# Reading a minibinder's interface with a bacterial SH3 domain

Our starting design is a 63-residue minibinder that lays two helices against a bacterial SH3 domain from Capnocytophaga. Every structure and binding effect here comes from computation, and none is an experimental finding.

Target: MKRLLSIWIMVLFAVQPIFGQATAQKFKKTYKNQNESNVAWFATYVDDPDTNGTNLRETPGGKVGKVIHPSLEESRVFTVSLLESWEGWFRIGQEIEILDEDTLVLGKSLWIHGSLLKASTTNYDGGVLSFYQKPDRKSKVVFTVNTEVSVSFVAIEQGWAKVKYVSPTQKVYVGWIPIEQLCGNFVTNCS

Starting binder: QSAEIRREARIKLKILLRQFLRAVRSGDLTAEALRYYLAAFDRVIRSVRRQMEEDRRRRRRRR

Folding the sequences together gives this model.
Amino acid sequence: MKRLLSIWIMVLFAVQPIFGQATAQKFKKTYKNQNESNVAWFATYVDDPDTNGTNLRETPGGKVGKVIHPSLEESRVFTVSLLESWEGWFRIGQEIEILDEDTLVLGKSLWIHGSLLKASTTNYDGGVLSFYQKPDRKSKVVFTVNTEVSVSFVAIEQGWAKVKYVSPTQKVYVGWIPIEQLCGNFVTNCS
Amino acid sequence: QSAEIRREARIKLKILLRQFLRAVRSGDLTAEALRYYLAAFDRVIRSVRRQMEEDRRRRRRRR
């Protein structure tokens, strides 16, 4: 039941064409193209349980620009650079690193939903890490973790990531954490 | 929950082993590289142990 609920949430959000069309329309109306920097704040790995491939889209919820085939199970680890976020979607760098393979060059900036992007926390030795209501250390702590955990992405801002953590009891927590407390390298620690 | 923790660890260890064996076959296993792989294996194992212990502790509190 816990795995099925998580799968249903991802399927409803990531693959429904009706929701994608509405997202693309909202993006056209509200997105302001004020920062076209190709400088990444953070690199992270793709974890998409859908074996049919992962869509990289020209806009949030829009036309597919490229299909990639990550599979942690088959040791095909794709690492993407995060340039900016918009309502849960992430614009990624034009180069995708593939473990033990040549870099994949996209030639353009594409978008992926943050539910497919994962990182782990850097408290490898059991330290407590805090997650905040705002991207500000003076804001309220909304939850903590006392072991290394895996999180998915909701938003990024300068030096901060808003992330989603699903606990062992299937409770969903969302909060801001400094990016230096995250590691986007699936295989090894960020030391 | 436990199954997910073990799945990720298994995948990480498989990748690390493959990379290690590649370094051995290519003659690129320096002392620094060896320290890197040993530390990486150890960190994955310790992280799994810690996560599994915390999961067991939570289960006992719920009973």

On the binder's first helix, I11 rests against target L72, E73 and F186, and I15 against target S75, L99, F186 and V187. Around them, binder R7, K12 and R22 form salt bridges with target E73, E148 and D100, respectively. On the second helix, binder R46 pairs with target D125, while binder S47 and R50 hydrogen-bond to target E148 and the Y124 backbone.

Each mutant is built from the incumbent, the best design so far, and compared with it. Edits always refer to binder residues.

## 1. Q1→L/L16→F

Q1, in the binder's opening loop, lies against target P168, and L16, on the first helix, against target V187. Is this mutant predicted to be a stronger binder?

Prediction: No, it is a far weaker one.

The model cannot place it on the target with confidence. A bulky phenylalanine may crowd V187, but with no reliable contacts to inspect, neither edit can be singled out.

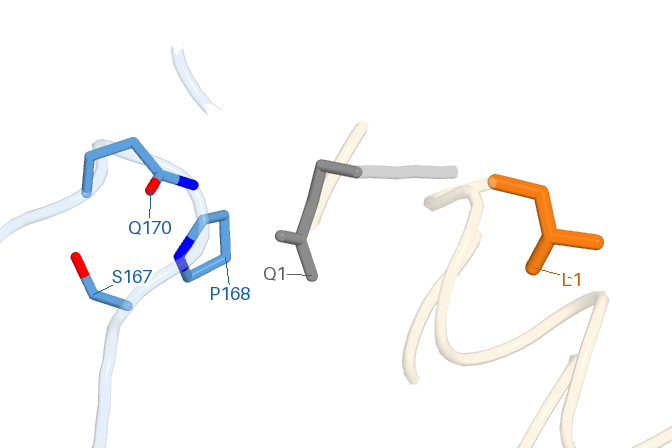
Q1→L overlaid on the earlier design's pose near target S167, P168 and Q170, with the old side chain gray, the new one orange and target residues blue. These views use one predicted model apiece and draw its polar contacts as dashes; the discussion ignores those that don't recur across predictions.

## 2. I15→S/D55→V

I15 nestles among target S75, L99, F186 and V187, while D55, on the second helix, only grazes target P168. A colleague expects this mutant to bind more poorly. Does the model agree?

Prediction: Yes, binding is far poorer.

Again, no trustworthy pose emerges. Small, polar serine would leave a largely hydrophobic patch poorly covered, making I15→S the likelier cause, although it is not tested alone.

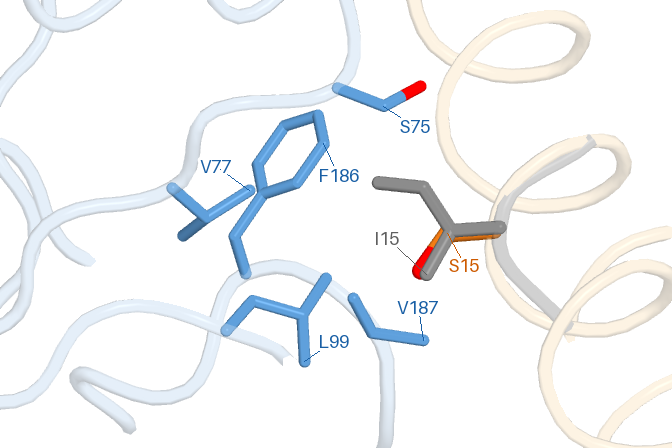
I15→S overlaid on the earlier design's pose, with target S75, V77, L99, F186 and V187.

## 3. S47→E/R58→K

Both positions lie on the second helix. S47 hydrogen-bonds to target E148, and R58 brushes target N146, Y165 and P168. Could these edits tighten the predicted hold?

Prediction: No, the hold is much looser.

The binding arrangement is too uncertain to read. Glutamate at 47 would put a negative charge beside E148, so repulsion is plausible, though R58→K may also contribute.

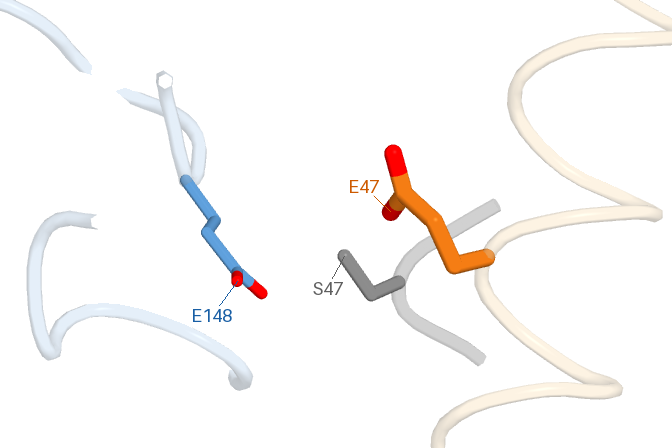
S47→E shown with target E148.

## 4. S47→E/R62→K

S47, the hydrogen-bond partner of target E148, now changes together with R62, which rests on target T169 near the binder's end. Should we expect a gain of binding?

Prediction: No, the mutant loses binding.

Binder E47 presses against E148, like charge against like, and K62 finds no lasting partner. Binder K12 loses its salt bridge to E148, while binder E8 leaves the similarly charged target D47. Two setbacks sharing S47→E suggest that an acid is unwelcome here.

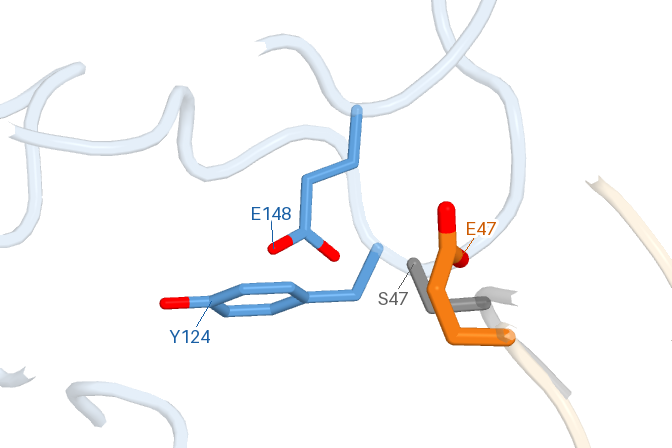
S47→E shown with target Y124 and E148.

## 5. K14→R/A40→Q

K14, on the first helix, hydrogen-bonds to the backbone of target E73. A40, on the second, has no persistent target contact. Do these edits raise the predicted affinity?

Prediction: Yes, affinity improves, and this mutant becomes the incumbent.

R14 keeps the backbone bond, and the longer Q40 reaches target T188. Binder Q19 gains a hydrogen bond to target D100, although the K12–E148 salt bridge disappears. The added contacts may explain the gain, but we cannot divide the credit between the edits.

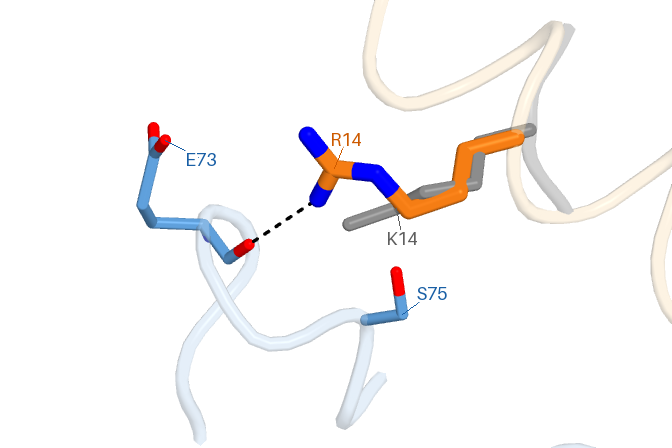
K14→R shown with target E73 and S75.

## 6. R18→Y

In the incumbent, R18 on the first helix forms a salt bridge with target D100. Is the tyrosine mutant predicted to bind more strongly?

Prediction: No, it binds more weakly.

Y18 makes only glancing contact with D100, and binder Q19 loses its bond to that residue. The K12–E148 salt bridge returns without making up the difference. This single edit suggests that arginine's charge and flexible reach suit this acidic spot better than an aromatic ring.

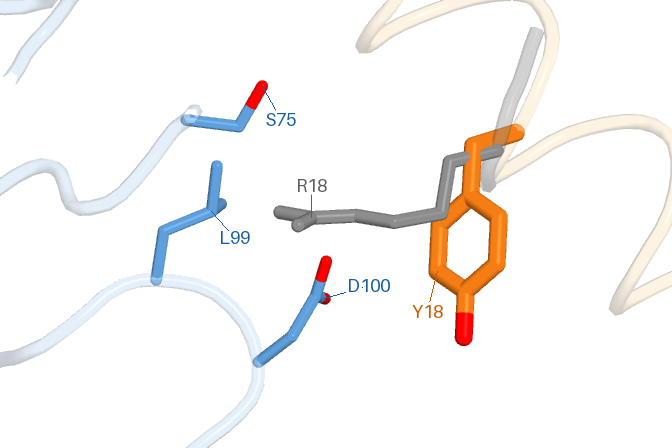
R18→Y shown with target S75, L99 and D100.

## 7. R43→Q/D55→A

On the second helix, R43 leans on target N189, and D55 skims target P168. Our colleague expects poorer binding from this pair. Does the calculation bear that out?

Prediction: No, it binds more strongly, and both edits join the incumbent.

Q43 hydrogen-bonds to N189, while A55 has no consistent contact in this model. Glutamine's amide can both donate and accept hydrogen bonds, making it a natural partner for asparagine. Alanine may also help by favoring the helix, so the gain belongs to the pair.

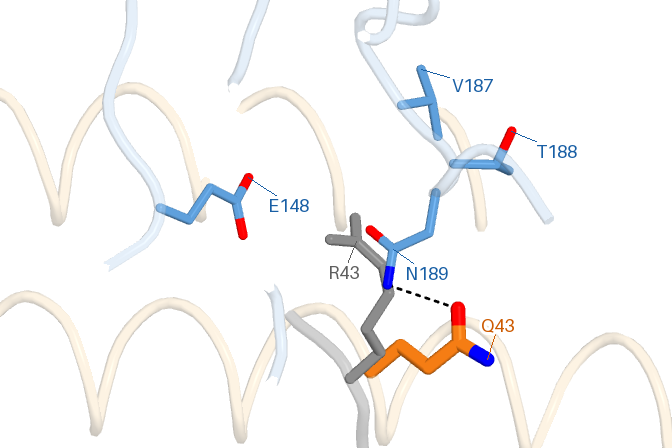
R43→Q shown with target E148, V187, T188 and N189.

## 8. Q1→H/E54→N

Q1 sits against target P168, and E54, on the second helix, against target T147. Could these replacements give a tighter predicted hold?

Prediction: No, the hold stays similar, and the incumbent remains.

H1 and N54 keep the same partners. These contacts apparently tolerate other polar side chains, and position 54 does not seem to need its charge.

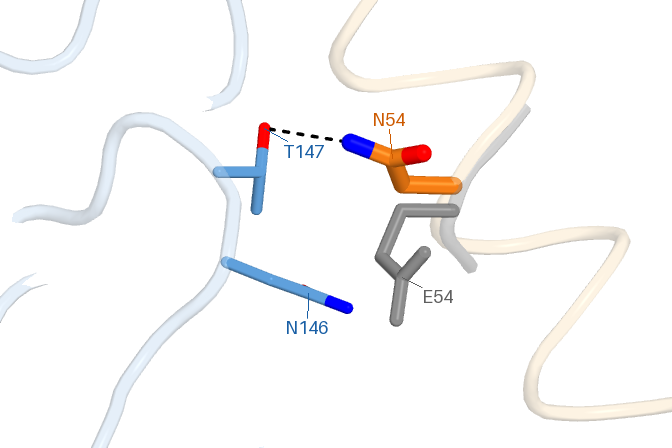
E54→N shown with target N146 and T147.

## 9. R18→S/S47→N

R18 now hydrogen-bonds to the backbone of target S75 as well as pairing with target D100. S47 hydrogen-bonds to target E148. Should this mutant be expected to gain binding?

Prediction: No, it loses a great deal.

S18 falls out of contact, and N47 touches E148 without the hydrogen bond. Binder Q51 gains a bond to the E148 backbone, but binder Q19 and R58 lose theirs to target D100 and Y165. Disrupting polar contacts on both helices probably explains the loss, consistent with earlier edits at these positions.

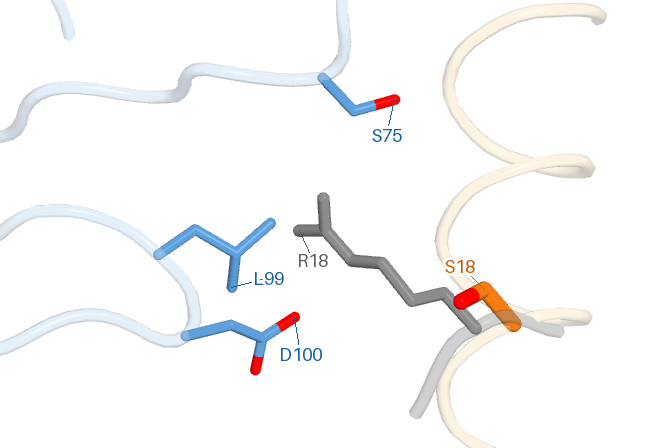
R18→S shown with target S75, L99 and D100.

## 10. V44→N

V44, on the second helix, has only a faint contact with target V187. Is asparagine predicted to raise affinity?

Prediction: Yes, affinity improves, and V44→N is carried forward.

N44 itself merely brushes target N189, but binder K12 gains a hydrogen bond to that residue, and binder Q40 gains one to its backbone. Binder R18 shifts its bond from the backbone of target S75 to the side chain, while the L16–V187 and Q19–D100 contacts lapse. The benefit looks indirect: a polar residue here may help its neighbors settle around N189.

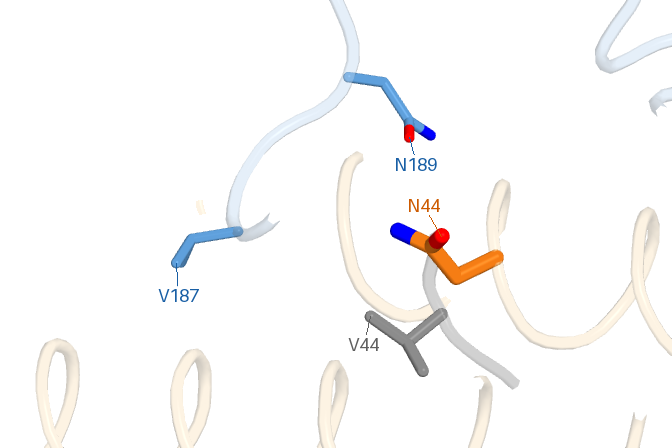
V44→N shown with target V187 and N189.

## 11. R62→Y

R62 rests on target T169 and now hydrogen-bonds to its backbone. Our colleague expects tyrosine to weaken binding. Does the model concur?

Prediction: No, binding is comparable, and the incumbent stands.

Y62 stays against T169 without the hydrogen bond, while binder N44 gains one to target N189. The bond at the binder's end seems dispensable, or its loss is offset.

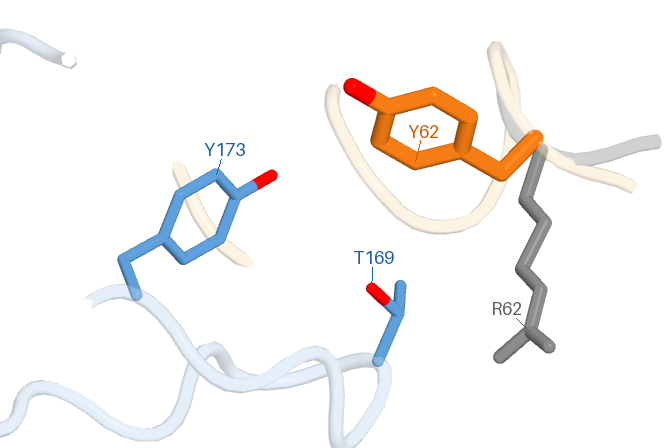
R62→Y shown with target T169 and Y173.

## 12. Q40→L

Q40 lies against target T188 and N189 and hydrogen-bonds to the N189 backbone. Is the leucine mutant a stronger binder in the model?

Prediction: No, it binds about as well, so Q40 stays.

L40 touches both residues but cannot make the side-chain hydrogen bond. Binder N44 bonds to N189, and the K12–E148 salt bridge reappears. Those neighbors may compensate for what glutamine supplied.

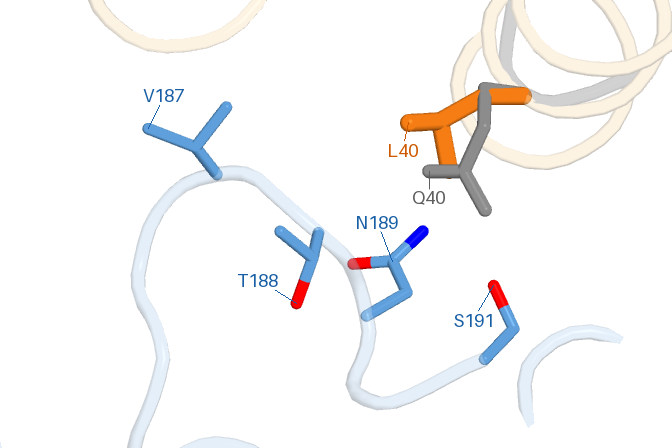
Q40→L shown with target V187, T188, N189 and S191.

## 13. R14→I/Y36→R

R14 hydrogen-bonds to the backbone of target E73, while Y36, on the second helix, now scarcely reaches target T188. Could this pair tighten the computed hold?

Prediction: No, the hold is much the same, and neither edit is kept.

Neither new side chain keeps a regular target contact. Binder K12 trades target V187 and N189 for a salt bridge with E148, and binder E8 and N44 gain hydrogen bonds to target S150 and N189. The bond from position 14 thus appears replaceable.

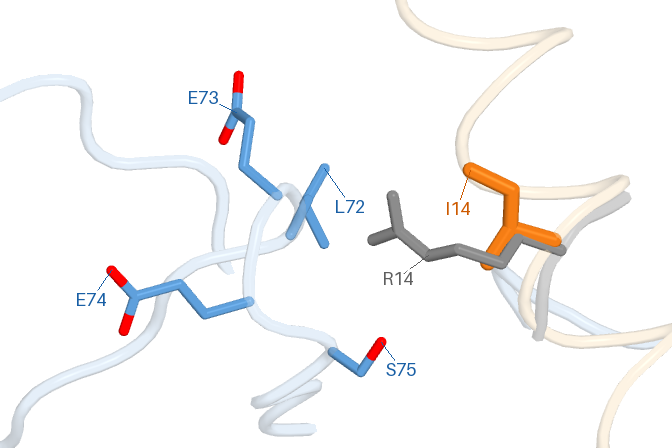
R14→I shown with target L72, E73, E74 and S75.

## 14. K12→T/R58→Y

K12 stretches across target F186 and V187 to hydrogen-bond with N189. R58 lightly contacts target Y165, S167, P168 and T169. Should we expect this mutant to gain binding?

Prediction: No, it loses binding, and the incumbent stays.

T12 touches V187 and bonds to the F186 backbone but no longer reaches N189. Y58 settles against S167, P168 and T169, and binder Q43 against N189. Losing lysine's reach may outweigh these new contacts, though the tyrosine could share responsibility.

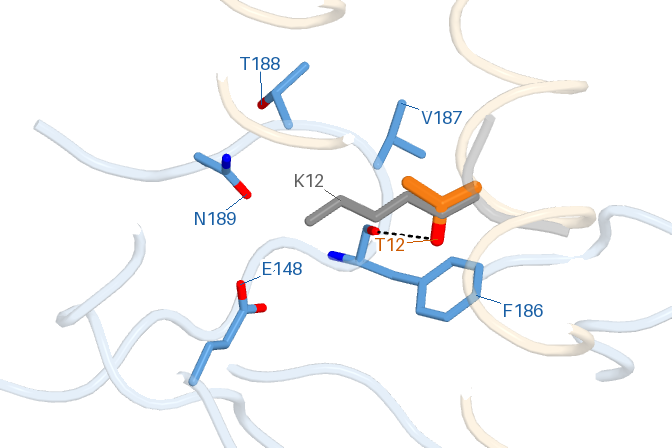
K12→T shown with target E148, F186, V187, T188 and N189.

## 15. Q40→S/R59→L

Q40 contacts target T188 and N189, including the backbone hydrogen bond. R59, late in the second helix, has no stable partner on the target. Do these edits improve the predicted affinity?

Prediction: No, affinity is essentially unchanged, and the incumbent is retained.

S40 loses contact, and L59 just grazes target P168 and T169. Binder E8 and N44 gain hydrogen bonds to target S150 and N189. As with leucine at 40, N44 may make up for the missing glutamine.

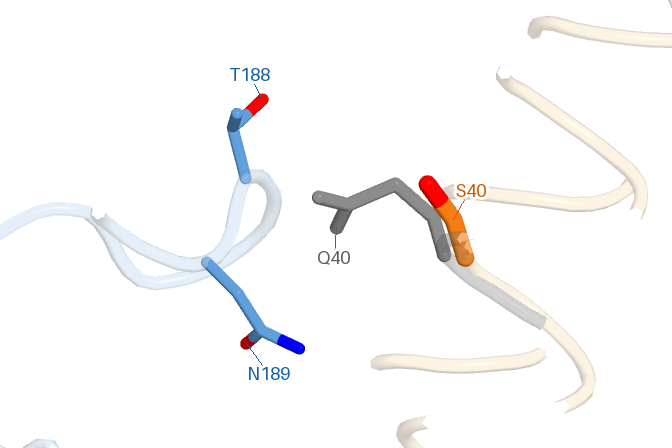
Q40→S shown with target T188 and N189.

## What this target wants from a binder

The best design is mutant 10, carrying K14→R/A40→Q/R43→Q/V44→N/D55→A. It is predicted to bind far better than the starting design, with a confidently modelled interface.

Final binder: QSAEIRREARIKLRILLRQFLRAVRSGDLTAEALRYYLAQFDQNIRSVRRQMEEARRRRRRRR

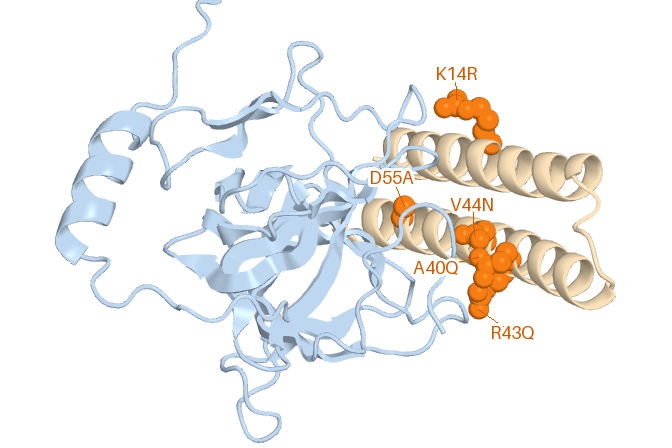
The whole final complex, with the target pale blue, the binder pale orange and side chains that differ from the start as orange spheres.

On the first helix, the predictions favor hydrophobic side chains at binder positions 11 and 15, covering target L72, L99, F186 and V187. Beside them, they favor arginine at 18, near target S75 and D100, and probably a long lysine at 12. The salt bridges from binder R7, R22 and R46 to target E73, D100 and D125 appear in both starting and final designs, but those residues, like I11, are never edited.

On the second helix, the predictions favor a small hydrogen-bond donor at 47, facing target E148, and neutral amides at 43 and 44, near target N189. The evidence for N44 is the cleanest, since Q43 arrives together with A55. Binder positions 14, 36, 40, 54, 59 and 62 appear more forgiving.

The predictions argue against replacing R18 with tyrosine and, less directly because these edits come in pairs, against an acid at 47, shortened side chains at 12, 15 or 18, and added bulk at 16. Overall, they favor a well-covered hydrophobic patch bordered by basic residues facing the target's acids and polar partners around N189.